Client: What surface does the binder cover on this MarR family transcriptional regulator from Alphaproteobacteria?

Target: MSSLSEQTQLSDPNESDESQPAEGFILDHQVQHLLRRAHQRASSIFLTVLADAQLTPTQFFAMARLHETGKLSQNRLGRMAAMDPATIQGVIRRLQERGFIVRLPDPNDRRRMVLSLSPLGQETVSSMLTDARRIGGEILAPLDPEERETFMSLLKKLV

Starting binder, an 85-residue minibinder: NKFFKHVRRLKERLEAAKTIDGLEDINEYAKLIMDVVKFEIENAEESGENEEELEELKEIKEEIKEFFEMLKKKAEEIKKERRNQ

The two are predicted to dock like this:
Amino acid sequence: MSSLSEQTQLSDPNESDESQPAEGFILDHQVQHLLRRAHQRASSIFLTVLADAQLTPTQFFAMARLHETGKLSQNRLGRMAAMDPATIQGVIRRLQERGFIVRLPDPNDRRRMVLSLSPLGQETVSSMLTDARRIGGEILAPLDPEERETFMSLLKKLV
Amino acid sequence: NKFFKHVRRLKERLEAAKTIDGLEDINEYAKLIMDVVKFEIENAEESGENEEELEELKEIKEEIKEFFEMLKKKAEEIKKERRNQ
């Protein structure tokens, strides 16, 4: 079995706890590796859908949030997309440059500004939503329906 | 190969670009494509099953490298025009 570290069933529990860094290291590496591979697989599948608009997943998710909810402040959009302020600011700037979103006065407080999809942005997101649903199915295709539900629940605990 | 369409569209956007912000957007998308292409190359090398696909992926990788050089040159041209105005 093990060389010097293996002992009979009477092994000292404290030694066993202290000697586990190699097992922890191996397990942590395997989880990180599997997550990296799953993410890269999802990215490859996602790219099959985004060719015409040349959007990154981050840009698409920001636009999808605006499509779902309508007008949002920059800070609220960043929170809903789990982006820090500098990251969401860059995403917004680039989407504005491409004409996909606009900044408007808040109808309820004209001193505040909100973001909204432009007509081009609305059309772009709407044409992609059917493909976006298919992407989720393709990413999860190796799992049966019960496994998909369990996987998503467990994954949400890690984010 | 699906990546050829992405690269063609990148080149079209680069030719039309007039602002640094536009170039930054193009750069971010090109980086995404490159990361996925590199991952697909790794997968094809591990499997060893389709050398034709692997060679196409390597050609695409080289095209994207050349695209980044074109992007850098375009950025310098835009910056130079601003200083001369």

Consultant: A mostly helical one. The target's Leu47 and Ala51 form a nonpolar patch beside a loop carrying Gln54. Arg37 and Arg41 lie toward one end, and Arg93, Arg94, Glu97 and Arg98 toward the other. The binder's second helix runs along this surface, while its first meets the area around the loop. All the structures and outcomes here are computed predictions, untested by experiment.

Client: Does changing the binder's Lys5 to Thr make it tighter or looser?

Consultant: Neither; predicted affinity matches the start. Lys5, in the first helix, only grazes the target's Asp52, and threonine makes no lasting contact, so there seems little to lose. Lysine stays.

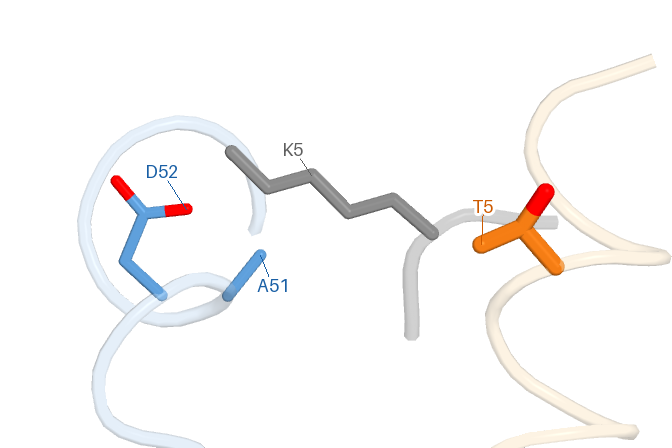
Lys5 to Thr near the target's Ala51 and Asp52, with the old side chain gray, the new one orange and target residues blue. The close-ups each come from a single predicted structure, whose polar contacts are dashed; only those that persist from model to model count as bonds in the text.

Client: Does Arg9 to Lys gain or lose affinity?

Consultant: Predicted affinity is conserved. Either side chain reaches from the first helix to form a salt bridge with the target's Asp52, and lysine also rests against Gln54. Positive charge may be enough here. Arginine stays.

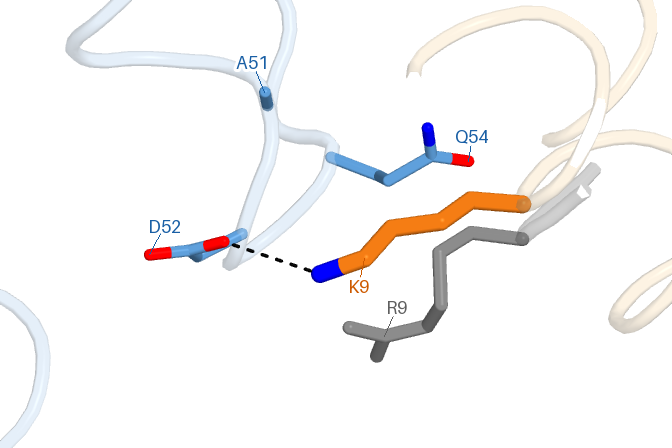
Arg9 to Lys with the target's Ala51, Asp52 and Gln54.

Client: Would Thr19 to Asn strengthen or weaken binding?

Consultant: Predicted binding stays about the same. Thr19, in the loop between those helices, hydrogen-bonds to the target's Glu97, which asparagine only brushes. That bond appears to contribute little, and the mutation is dropped.

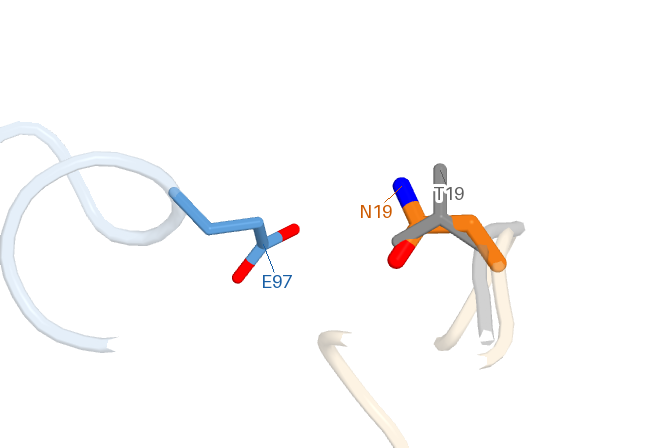
Thr19 to Asn beside the target's Glu97.

Client: Does Asp21 to Tyr leave binding unchanged?

Consultant: No, predicted binding goes up, making this the best design so far. Asp21, early in the second helix, forms a salt bridge with the target's Arg93 but sits near the similarly charged Glu97. Tyrosine still lies against Arg93 and hydrogen-bonds to it. Keeping that partner while removing the repulsion probably explains the gain.

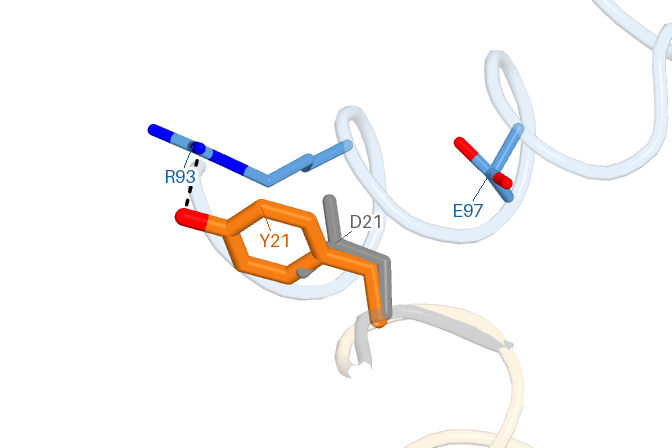
Asp21 to Tyr with the target's Arg93 and Glu97, the old binder laid onto the new pose.

Client: With Tyr21 in place, what is the outcome of Phe39 to Tyr?

Consultant: A predicted improvement, and it is carried forward. Both rings, farther along the second helix, lie against the target's Arg37, Gln40 and Arg41. The added hydroxyl might suit these polar surroundings, but the unchanged contacts don't explain the gain.

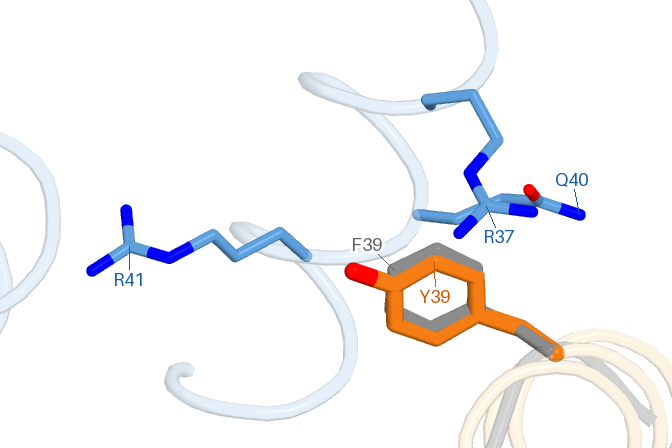
Phe39 to Tyr against the target's Arg37, Gln40 and Arg41.

Client: Next door, is the Glu40 to Lys variant tighter or looser than the best design so far?

Consultant: Looser in the prediction, so glutamate stays. Glu40 hydrogen-bonds to the target's Ser44, which lysine hardly reaches. The binder shifts, and its Lys2 and His6 lose hydrogen bonds to the target's Ser44 and Leu47 backbone, respectively. Lysine cannot accept a hydrogen bond through its side chain, which may matter opposite a serine.

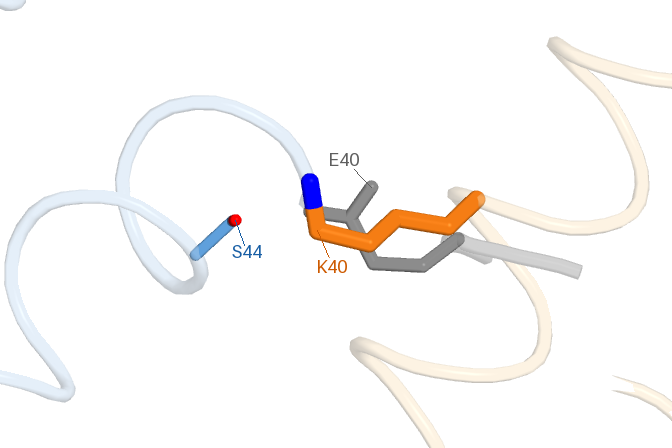
Glu40 to Lys opposite the target's Ser44.

Client: Does pairing Tyr29 to Asn with Asn43 to Met gain or lose affinity?

Consultant: It is predicted to lose a great deal, and both are dropped. In the second helix, Tyr29 covers the target's Leu47, Gln54 and Leu55, while Asn43 hydrogen-bonds to the target's Arg37. The variant has no reliable docked position. Losing either the broad ring or the polar bond could be responsible.

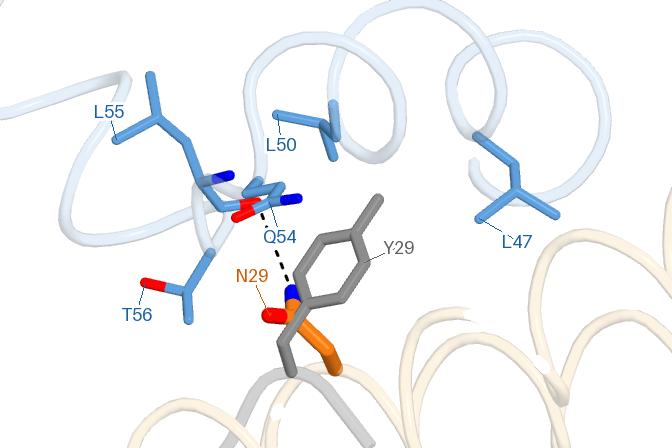
Tyr29 to Asn with the target's Leu47, Leu50, Gln54, Leu55 and Thr56.

Client: Is Arg13 to Phe predicted to strengthen or weaken binding?

Consultant: It is predicted to weaken it sharply, so arginine stays. From the first helix, Arg13 leans on the target's Gln54 and hydrogen-bonds to it, despite the like charge of the target's Arg98 nearby. With phenylalanine, the binder finds no convincing placement. Removing the repulsion apparently cannot make up for losing a polar tip.

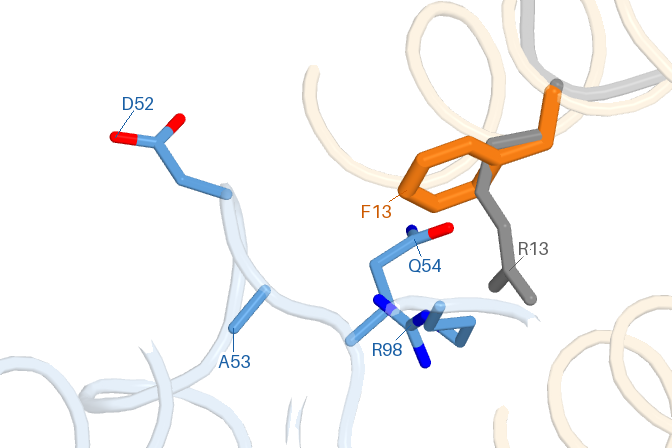
Arg13 to Phe near the target's Asp52, Gln54 and Arg98, the variant laid onto the earlier design's pose.

Client: Does Arg13 to Tyr leave binding unchanged?

Consultant: Yes, predicted binding is about level, and arginine remains. Tyrosine hydrogen-bonds to the target's Gln54 backbone and Arg98, and lies against Thr56 and Arg94. The binder shifts, trading some first-helix contacts for others. Since phenylalanine lacks only the hydroxyl, hydrogen bonding looks important here.

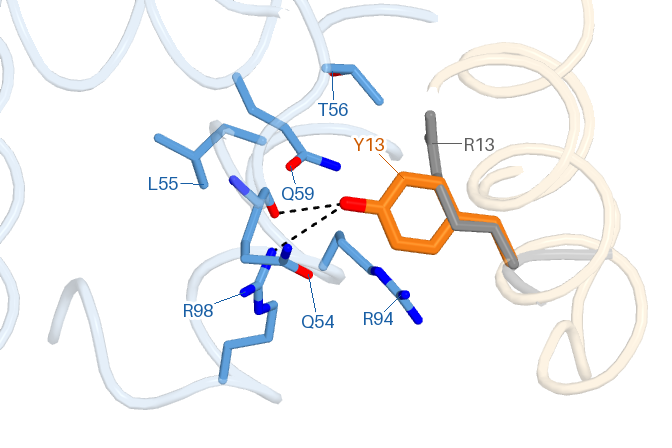
Arg13 to Tyr with the target's Gln54, Thr56, Arg94 and Arg98, the old binder laid onto the new pose.

Client: What does Leu10 to Asn do to binding?

Consultant: It brings a large predicted reduction and is dropped. Leu10, in the first helix, rests on the target's Gln54, whereas asparagine holds no steady contact. The binder moves, and its His6 loses contacts with the target's Leu47 backbone and Ala51. Leucine's nonpolar bulk probably helps seat this helix.

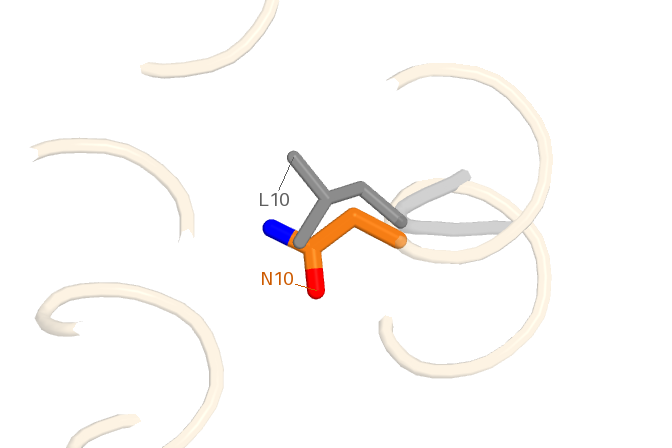
Leu10 to Asn, the old binder laid onto the new pose, with no target residue close enough to draw.

Client: Is a variant with His6 to Gln, Leu23 to Val and Asp35 to Phe tighter or looser?

Consultant: It is modelled as tighter and becomes the best design so far. In the first helix, Gln6 gives up histidine's contacts with the target's Leu47 and Leu50, keeps Ala51 and adds a hydrogen bond to Gln54. In the second, Asp35 touches only the target's Gln40, while Phe35 spreads across His39, Gln40 and Ser43, with its backbone hydrogen-bonding to Gln40. Neither residue at binder position 23 engages the target. The added bond and broader coverage may both help, but the pose also shifts, and no mutation can be credited alone.

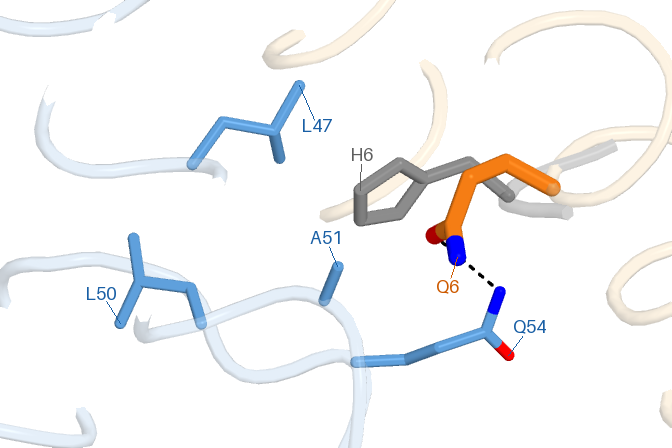
His6 to Gln with the target's Leu47, Leu50, Ala51 and Gln54.

Client: Do Gln6 to Ile, Leu10 to Gln and Tyr29 to Leu together gain or lose affinity?

Consultant: They lose heavily in the prediction, and none is kept. All the original residues touch the target's Gln54. In the shifted variant, Ile6 and Gln10 sit on the target's Leu47 instead, and Leu29 just skims Thr56. The binder's Arg9 also loses its hold on the target's Ala51, Asp52 and Gln54. Disrupting the cluster around Gln54 is a likely cause, though the individual effects can't be separated.

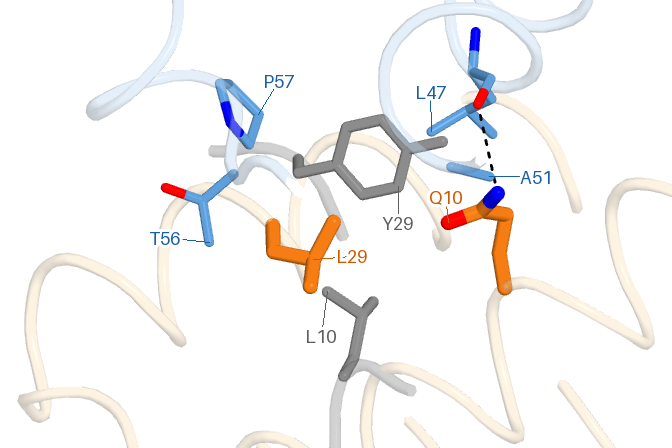
Tyr29 to Leu and Leu10 to Gln with the target's Leu47, Ala51, Thr56 and Pro57, the old binder laid onto the new pose.

Client: Would Glu28 to Asp with Glu40 to His strengthen or weaken binding?

Consultant: The pair is predicted to strengthen it, and both are carried forward. In the second helix, Glu28 merely rests against the target's Arg94, whereas the shorter aspartate forms a salt bridge. The binder's Glu24 also switches its salt bridge from the target's Arg93 to Arg94. His40 preserves the hydrogen bond to the target's Ser44 that lysine loses. Better charge pairing is a plausible reason, but this step isolates neither mutation.

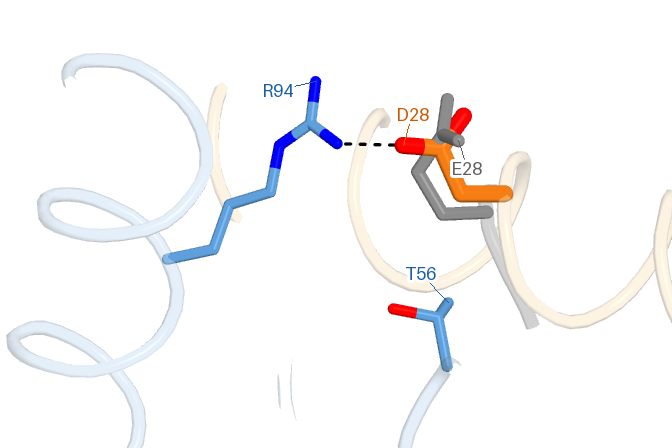
Glu28 to Asp with the target's Thr56 and Arg94.

Client: Does Tyr39 to Gln leave binding unchanged?

Consultant: No, predicted binding falls steeply, so tyrosine stays. Its ring now lies on the target's Gln40 and Arg41. Glutamine hydrogen-bonds to Gln40 but loses Arg41, and the binder's Phe35 loses its backbone bond to Gln40. The new bond seems a poor substitute for a flat aromatic surface.

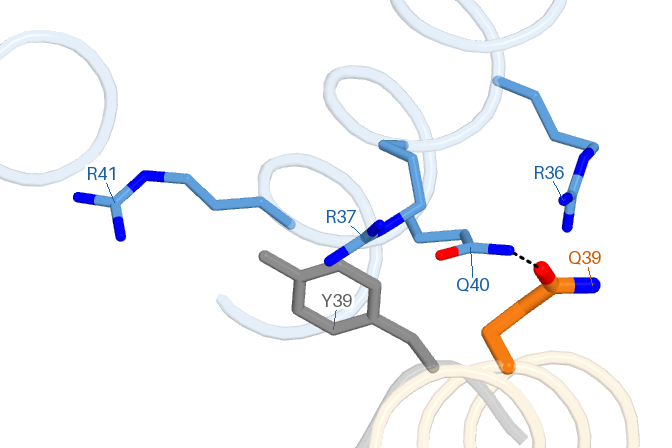
Tyr39 to Gln with the target's Arg36, Arg37, Gln40 and Arg41.

Client: What is the outcome of Tyr39 to Leu with Glu46 to Leu?

Consultant: A large predicted reduction, and neither is kept. Leu39 touches the target's Gln40 but misses Arg41. Farther along the helix, Leu46 cannot make glutamate's salt bridge to the target's Arg37, and the binder's Asn43 loses its bond to that arginine too. This fits a preference for a ring at binder position 39, though the lost charge could also be responsible.

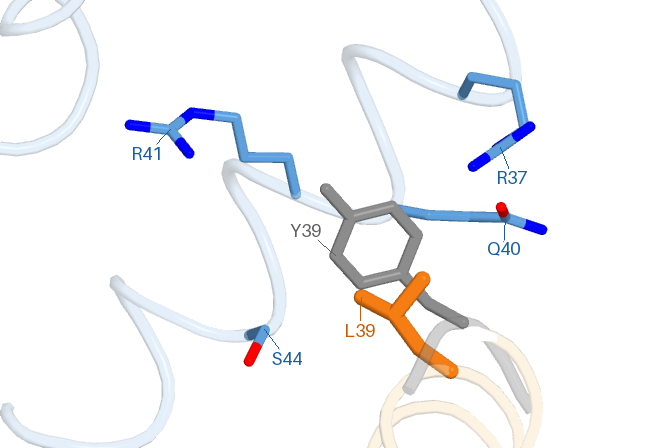
Tyr39 to Leu with the target's Arg37, Gln40, Arg41 and Ser44.

Client: Is the Arg13 to Thr variant tighter or looser?

Consultant: Much looser in the prediction, so arginine stays. Threonine loses the hydrogen bond to the target's Gln54 and finds no stable partner, and the binder's Gln6 loses its bonds to Gln54 as well. Taken with phenylalanine and tyrosine, this suggests the position needs reach as well as a polar tip.

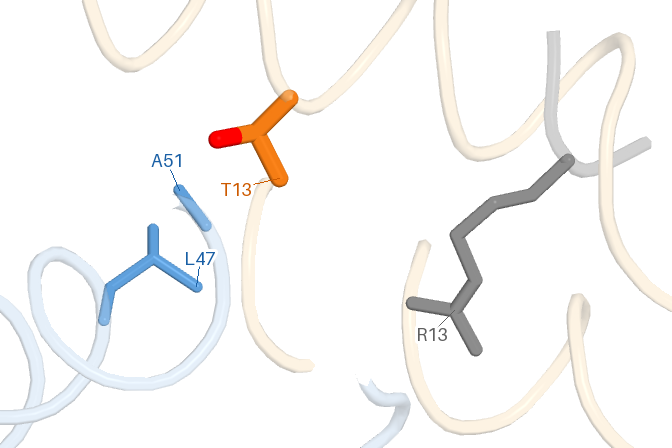
Arg13 to Thr with the target's Leu47 and Ala51, the old binder laid onto the new pose.

Client: Which design is best overall?

Consultant: The one combining His6 to Gln, Asp21 to Tyr, Leu23 to Val, Glu28 to Asp, Asp35 to Phe, Phe39 to Tyr and Glu40 to His. It is predicted to bind far better than the start, with a confidently modelled interface.

Final binder: NKFFKQVRRLKERLEAAKTIYGVEDINDYAKLIMFVVKYHIENAEESGENEEELEELKEIKEEIKEFFEMLKKKAEEIKKERRNQ

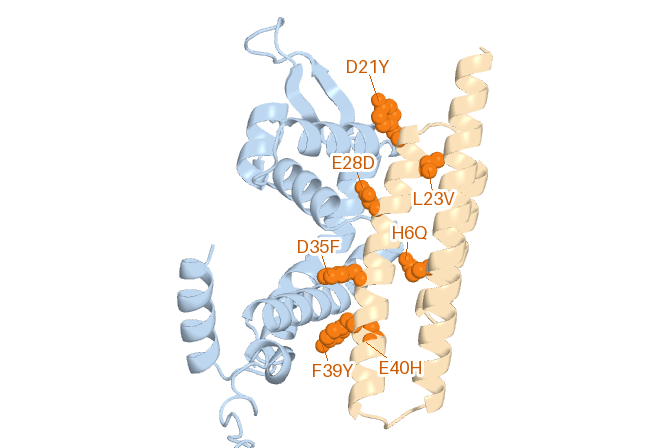
The whole final complex, with the target pale blue, the binder pale orange and side chains that differ from the start as orange spheres.

Client: So what does this target want from a binder?

Consultant: The predictions favor surrounding the target's Gln54 with the binder's Gln6, nonpolar Leu10, aromatic Tyr29 and a long hydrogen-bonding side chain at 13, either arginine or tyrosine. Arginine or lysine serves at binder position 9, while the binder's Leu32 and Val36 cover the target's Leu47.

They also favor tyrosine at binder position 21 against the target's Arg93, tyrosine at 39 against Gln40 and Arg41, and a partner for Ser44 at 40, such as glutamate or histidine. The binder's Phe35, and its acidic Asp28 and Glu46 facing the target's Arg94 and Arg37, fit too, though their support, like that for Gln6 and Tyr29, comes from combined mutations.

In the binder, the predictions argue against asparagine at 10, a short or purely nonpolar side chain at 13, negative charge at 21, losing the ring at 39 and lysine at 40.